# Mutating a minibinder against a Budvicia aquatica secretion-associated protein

The target is a type VI secretion-associated protein of the VC_A0118 family from Budvicia aquatica, or possibly one domain of it. Its site combines an exposed strand edge with neighbouring strands, loops and helical surface. All structures and binding effects here are computed; none has been measured.

Target sequence: MTKFFVRKCSFNQTTATSIKHVPAWDWAYELEKNRTSTNETAFLSSNSGGDNPKVLITTPALGRQPPRPILLFSCVDNITRIQVILVDPIRSGSNNITLKTNHGAIKTQWFIRDNGYVFEGSRGLPGIQEIQQLINAEKLTLESDDPVLDGLVFNLSTLPQAIAPLRSACHW

Starting binder: MRFKELTIKSEESEEAFLKYLEEFSGNPEYALRLLAQADAESDEEMEIAKRKLAEALRAKGVTDFTIEFER

The two are predicted to dock like this:
């Protein structure tokens, strides 16, 4: 008789008493202030060291002027996040998104956060698998029924080097 | 909506299950954390998260399991 494998994982986000958390918009906006030219799109990075490192990398949407959408990858508290930070909020309520690259298209679902101003990919294994499909791509184009998201384009060409410290910090 | 536990039931041993996760992390403790990182604010989002986790495991050849959430 094969023994059942049972893994129980506890979620304790509701019980965490923590230092006030800076919203993802503020993180992305503050990092992007370091950008020296509106046409430069290489990932900017911020990395705090120590026992619980915090790594942020950002690139702005192509063909836009500030304020503009920002693609943010982060590792905070051992959680890897991929987020699109928006100027105008999502209004459709749809989780559906197509992540289009030069290697193909990924039809997936992401989550609406921060009153529609953040569109966030899955956490954990599903999220990391989606990110891994982006690492060697040249560009990311979003396709969505929501006009706020549809047609956004991001330069991924510097992602492999920029994300390495993030992967190290989040142990993947 | 937050929940207390995620349970994955499989006929495979924990050791074999961790072997499939090794591609994402060489440390078993961190590999297991990847299973617990779902974030969902509604029952609809929870079903999405559950389905995506199942699809991610199946993509790595783990096919004999069920996923349950407890509130």
């Amino acid at each position: 008789m094969t023994k059942f494998f049972v893994r129980k994982c506890s979620f304790n986000q509701t019980t965490a008493t923590s230092i006030k958390h800076v919203p993802a918009w503020d993180w992305a906006y503050e990092l992007e202030k370091n950008r020296t030219s509106t046409n430069e799109t290489a990932f900017l990075s911020s990395n705090s060291g120590g026992d619980n490192p915090k790594v942020l990398i950002t690139t702005p949407a192509l063909g836009r002027q500030p304020p503009r959408p920002i693609l943010l990858f982060s590792c905070v508290d051992n959680i890897t996040r991929i987020q699109v930070i928006l100027v105008d909020p999502i209004r459709s309520g749809s989780n559906n998104i197509t992540l289009k690259t030069n290697h193909g298209a990924i039809k997936t679902q992401w989550f609406i956060r921060d009153n529609g101003y953040v569109f966030e990919g899955s956490r954990g294994l599903p999220g990391i698998q989606e990110i891994q499909q982006l690492i060697n791509a040249e560009k990311l184009t979003l396709e969505s029924d929501d006009p706020v998201l549809d047609g956004l384009v991001f330069n991924l060409s510097t992602l492999p080097q920029a994300i390495a410290p993030l992967r190290s910090a989040c142990h993947w | 909506m937050r929940f207390k536990e995620l349970t994955i039931k499989s006929e495979e041993s924990e050791e074999a299950f961790l072997k499939y996760l090794e591609e994402f992390s060489g440390n078993p403790e961190y590999a297991l954390r990847l299973l617990a990182q779902a974030d969902a604010e509604s029952d609809e989002e929870m079903e999405i998260a559950k389905r995506k986790l199942a699809e991610a495991l199946r993509a790595k050849g783990v096919t004999d399991f069920t996923i349950e959430f407890e509130r």

Each design is compared with the incumbent, the best binder so far, which is initially the starting sequence.

## Gln37Trp

Binder loop residue Gln37 hydrogen-bonds to the backbone of target Asn78 and Gly124. Think of Gln37Trp as a predicted downgrade to binding. Tryptophan lies against target Phe111, Ser122 and Arg123, but this packing apparently cannot replace the lost hydrogen bonds.

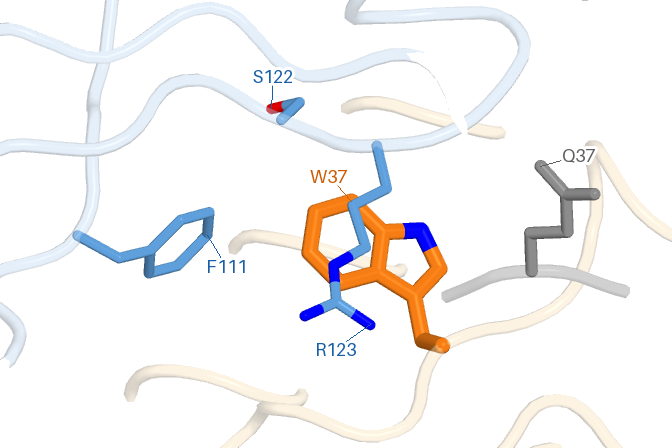
Gln37Trp near target Phe111, Ser122 and Arg123, with the old binder overlaid on the new pose (old side chain gray, new orange, target blue). Here and below, any dashes link polar atoms that lie close in one sampled model; the text follows the consensus of the predictions, so the two can differ.

## Gln37Ser

Serine is a smaller, polar replacement for the same hydrogen-bonding glutamine. The Gln37Ser variant is predicted to be less able to bind the target. Serine only grazes target Phe11, Arg123 and Gly124. Both substitutions suggest that this position needs glutamine's combination of reach and hydrogen bonding.

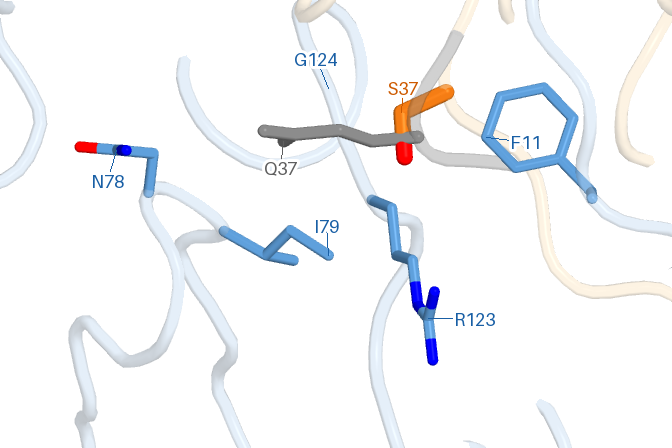
Gln37Ser with target Phe11, Asn78, Ile79, Arg123 and Gly124.

## Ser13Asp

Ser13, in the binder's first helix, brushes target Phe5. The predicted effect of Ser13Asp on affinity is detrimental. Aspartate finds no lasting partner, and binder Phe3 and Lys4 lose hold of target Phe11. Local contacts do not explain these distant losses.

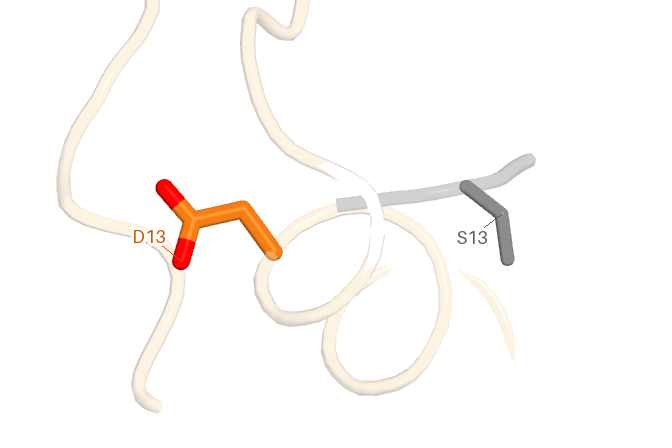
Ser13Asp, with the old binder overlaid on the new pose and no target residue close enough to draw.

## Ile48Thr

Ile48, in the binder's third helix, rests against target Asn95, Gln109 and Phe111. The modelled interaction of the Ile48Thr variant is far weaker than the incumbent's. No reliable bound arrangement emerges, so new contacts cannot be assigned. The smaller, more polar threonine probably removes a hydrophobic anchor.

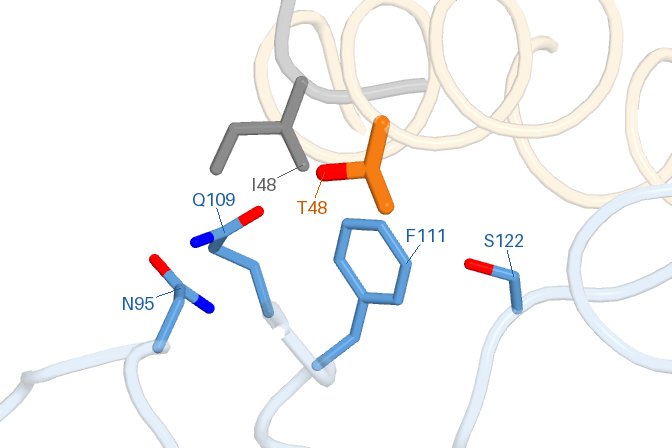
Ile48Thr overlaid on the earlier design's pose, with target Asn95, Gln109, Phe111 and Ser122.

## Ala56Tyr

Further along that helix, binder Ala56 touches target Leu125 and Pro126, and its backbone hydrogen-bonds to Gln129. Ala56Tyr amounts to a predicted downgrade. Tyrosine contacts all three residues but loses the hydrogen bond, perhaps because its bulk prevents the helix from seating closely.

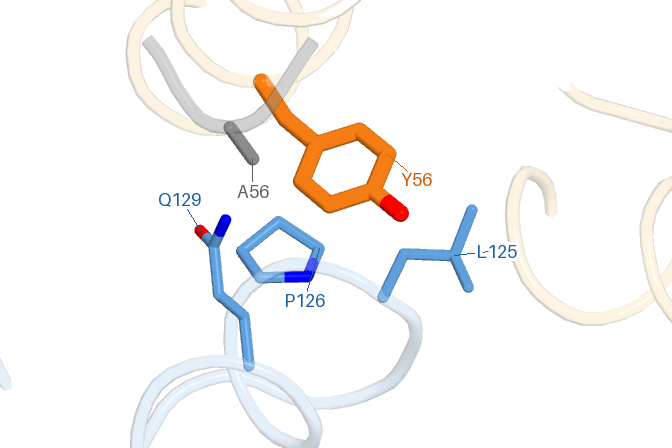
Ala56Tyr with target Leu125, Pro126 and Gln129.

## Glu11Ser

Glu11, in the binder's first helix, leans on target Thr2 and Phe4. The Glu11Ser variant is expected to bind about as well as the incumbent, which stays. Serine only skims target Thr2 and Lys3, suggesting that glutamate's peripheral contacts contribute little.

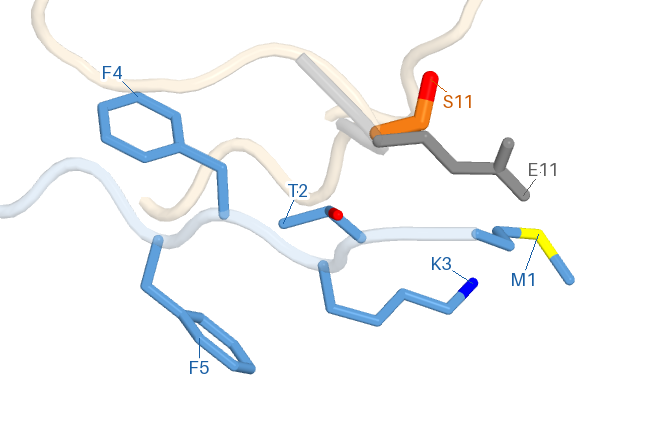
Glu11Ser with target Met1 through Phe5.

## Phe3Trp

Phe3, on the binder's first strand, meets target Phe11. Little effect on affinity is expected from Phe3Trp, and it is not adopted. Tryptophan makes no persistent target contact, and the strand loses backbone hydrogen bonds to target Arg7, Cys9 and Phe11. The contacts do not explain why this is tolerated.

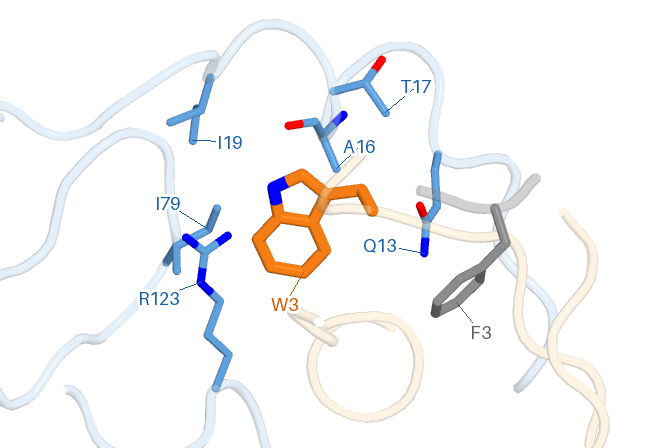
Phe3Trp, with the old binder overlaid on the new pose, near target Gln13, Ala16, Thr17, Ile19, Ile79 and Arg123.

## Glu45Ile

Glu45, in the binder's third helix, lies against target Phe111 and forms a salt bridge with Arg113. The Glu45Ile variant loses much of the incumbent's predicted binding strength. Isoleucine still touches Phe111, but the salt bridge disappears and the binder shifts. The charge pair probably helps position this helix.

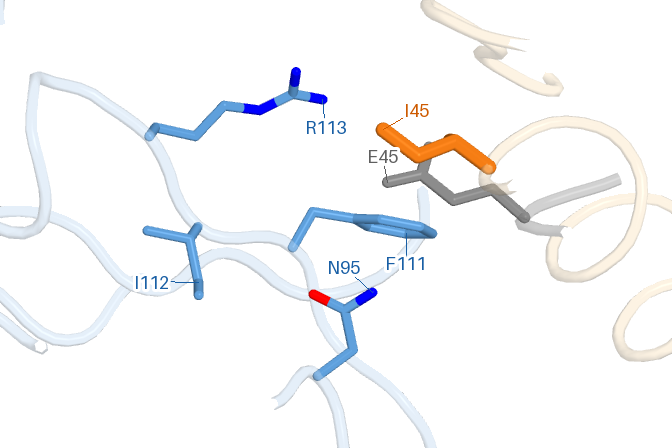
Glu45Ile with target Asn95, Phe111, Ile112 and Arg113.

## Ala40Leu

Binder loop residue Ala40 makes only glancing contact with target Arg113. Think of Ala40Leu as a predicted upgrade to binding; it becomes the incumbent. Leucine reaches target Phe111, plausibly covering more of the aromatic ring while leaving the nearby acidic residues in place. Elsewhere, binder Tyr20 gains contact with target Leu125, while binder Ser10 and Glu11 lose contacts near the target's N-terminus.

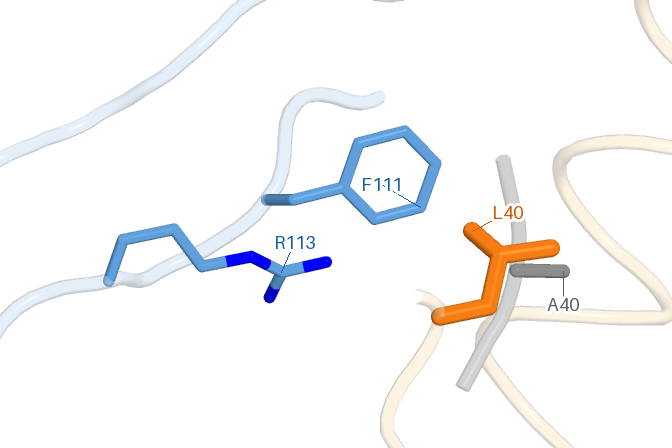
Ala40Leu with target Phe111 and Arg113.

## Ala38Met

In the same binder loop, Ala38 lightly touches target Arg123. The Ala38Met variant is predicted to bind less well than the new incumbent. Methionine adds no firm contact, while binder Asp39 loses its salt bridge to Arg123 and binder Leu34 its backbone hydrogen bond to target Leu125. The longer side chain may displace the loop.

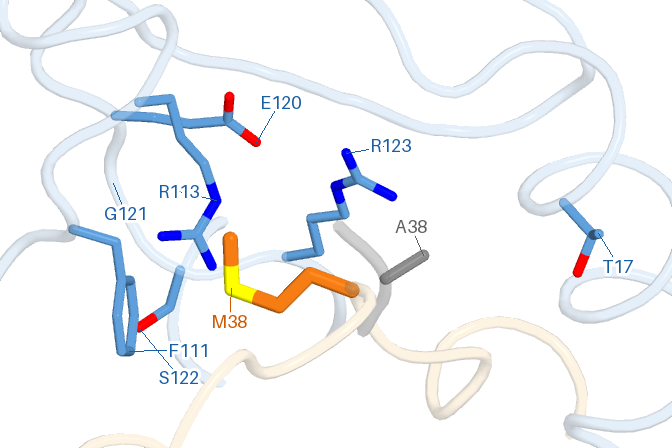
Ala38Met with target Phe111, Arg113 and Glu120 through Arg123.

## Ala36Pro

In the incumbent, binder loop residue Ala36 sits against target Phe11. The computed effect of Ala36Pro on affinity is unfavorable. Proline leaves Phe11 and merely brushes target Arg123, while binder Gln37 picks up target Phe111 and Glu120. Proline's constrained backbone may redirect the loop.

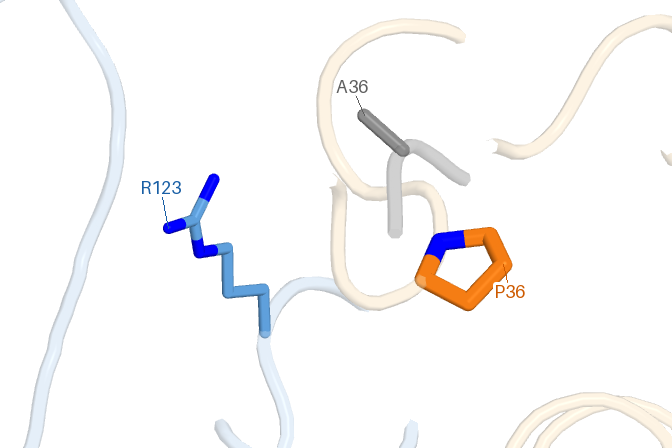
Ala36Pro near target Arg123, with the old binder overlaid on the new pose.

## Leu34Asn

Leu34, in the binder's second helix, contacts target Leu125 and Ile128 and shares a backbone hydrogen bond with Leu125. The modelled interaction of the Leu34Asn variant gains strength, making it the incumbent, with Leu40 retained. Asparagine keeps that hydrogen bond and settles against target Gly124, while binder Phe24 and Ser25 gain contacts with target His171. A compact polar group may suit the exposed backbone near Gly124 better than leucine does.

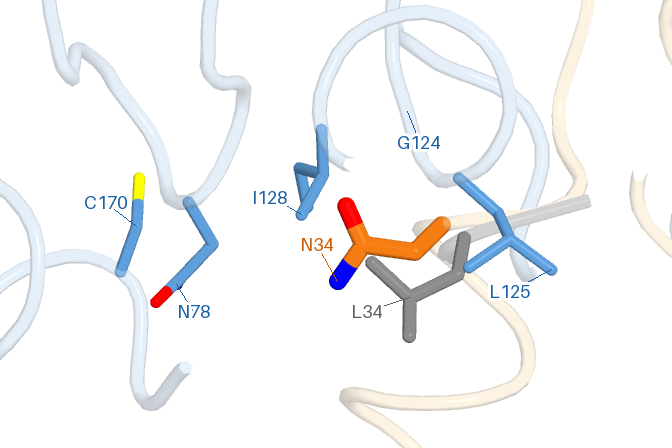
Leu34Asn with target Asn78, Gly124, Leu125, Ile128 and Cys170.

## Phe3Ser

Binder Phe3 still rests against target Phe11 in this incumbent. Phe3Ser is a large predicted downgrade. Serine makes only faint contact with target Ser10, Phe11 and Asn12, and binder Glu5 loses its hydrogen bond to target Ser10. Since tryptophan is tolerated earlier without touching Phe11, aromatic bulk may matter more than that particular contact, perhaps by supporting the binder's own structure.

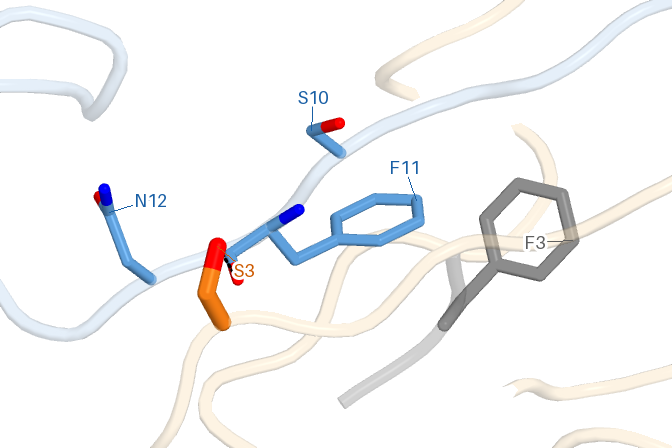
Phe3Ser with target Ser10, Phe11 and Asn12, the old binder overlaid on the new pose.

## Arg33Phe

Arg33, in the binder's second helix, grazes target Asp77 and Asn78. The Arg33Phe variant is predicted to be about as able to bind as the incumbent, and is not kept. Phenylalanine contacts target Thr15, Asn78 and Ile79, so added packing does not necessarily improve modelled binding.

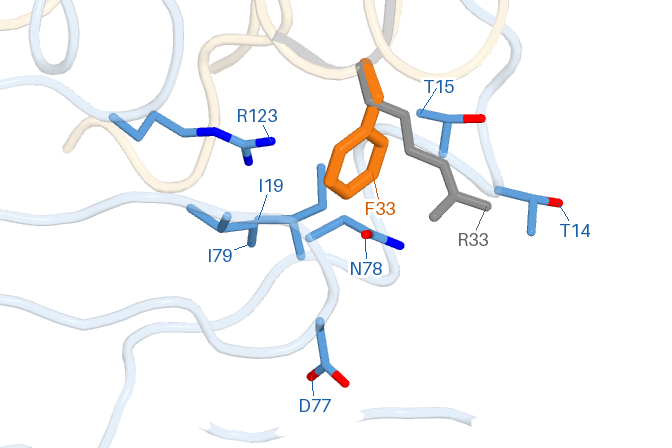
Arg33Phe with target Thr15, Asp77, Asn78 and Ile79.

## Ile8Lys

Ile8, on the binder's first strand, pairs through its backbone with target Arg7. The predicted effect of Ile8Lys on affinity is strongly detrimental. The binder repositions, lysine only skirts target Met1, Thr2 and Lys3, and binder Phe3 and Lys4 release target Phe11. Replacing a strand-favoring hydrophobic residue with a positive charge probably unsettles pairing along this basic edge.

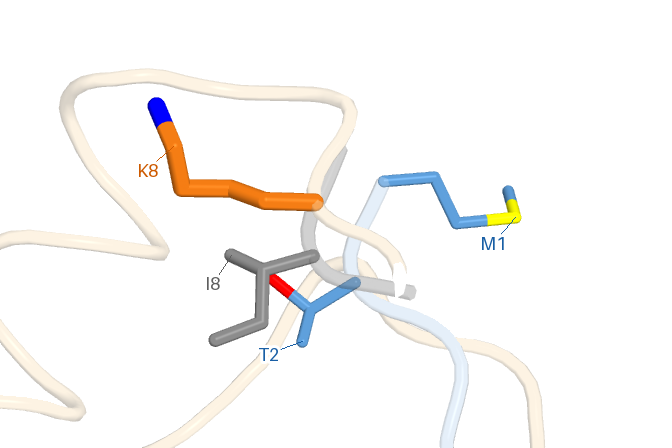
Ile8Lys near target Met1 and Thr2, with the old binder overlaid on the new pose.

## Tyr30Phe

Tyr30, in the binder's second helix, lies against target Asn78 and His171. The Tyr30Phe variant roughly keeps the predicted strength of the incumbent, which stays. Phenylalanine preserves both contacts, suggesting that the hydroxyl is dispensable.

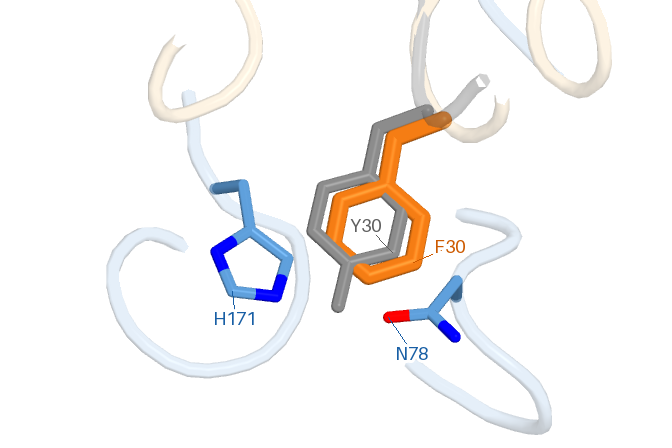
Tyr30Phe with target Asn78 and His171.

## The resulting design

The best design carries Ala40Leu and Leu34Asn. It is predicted to bind far better than the starting binder, and its interface is modelled with confidence.

Final binder: MRFKELTIKSEESEEAFLKYLEEFSGNPEYALRNLAQADLESDEEMEIAKRKLAEALRAKGVTDFTIEFER

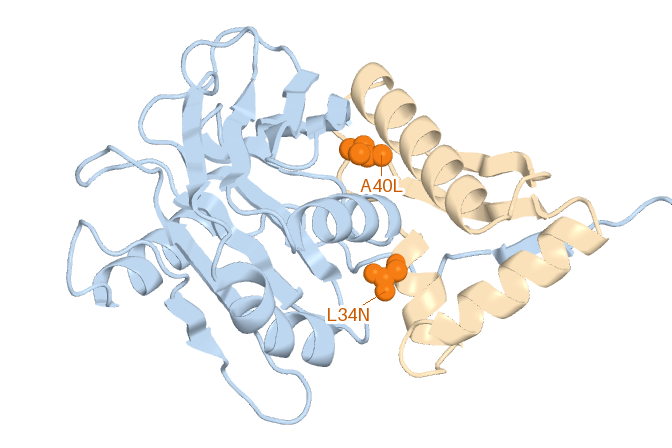
The whole final complex, with the target pale blue, the binder pale orange and the Leu34Asn and Ala40Leu side chains as orange spheres.

## What the predictions favor

Around target Phe111 and Arg113, the predictions favor hydrophobic packing alongside charge pairing. Binder Leu40 and Ile48 cover Phe111, while Glu41 and Glu45 pair with Arg113. Making position 48 smaller and polar, or position 45 hydrophobic, sharply weakens predicted binding.

Along target Arg123 to Pro126, close fit and hydrogen bonding appear to matter most. The models prefer asparagine at binder position 34, glutamine at 37 and alanine at 36, 38 and 56. Proline at 36 and the bulkier residues tried at 37, 38 and 56 are disfavored, as is serine at 37.

The target's strand edge pairs with the backbone of binder Lys4, Leu6 and Ile8. Here the predictions favor a large aromatic residue at binder position 3 and isoleucine over lysine at 8, and they disfavor aspartate at helix position 13. Binder positions 11, 30 and 33 tolerate the substitutions tried, with no predicted gain.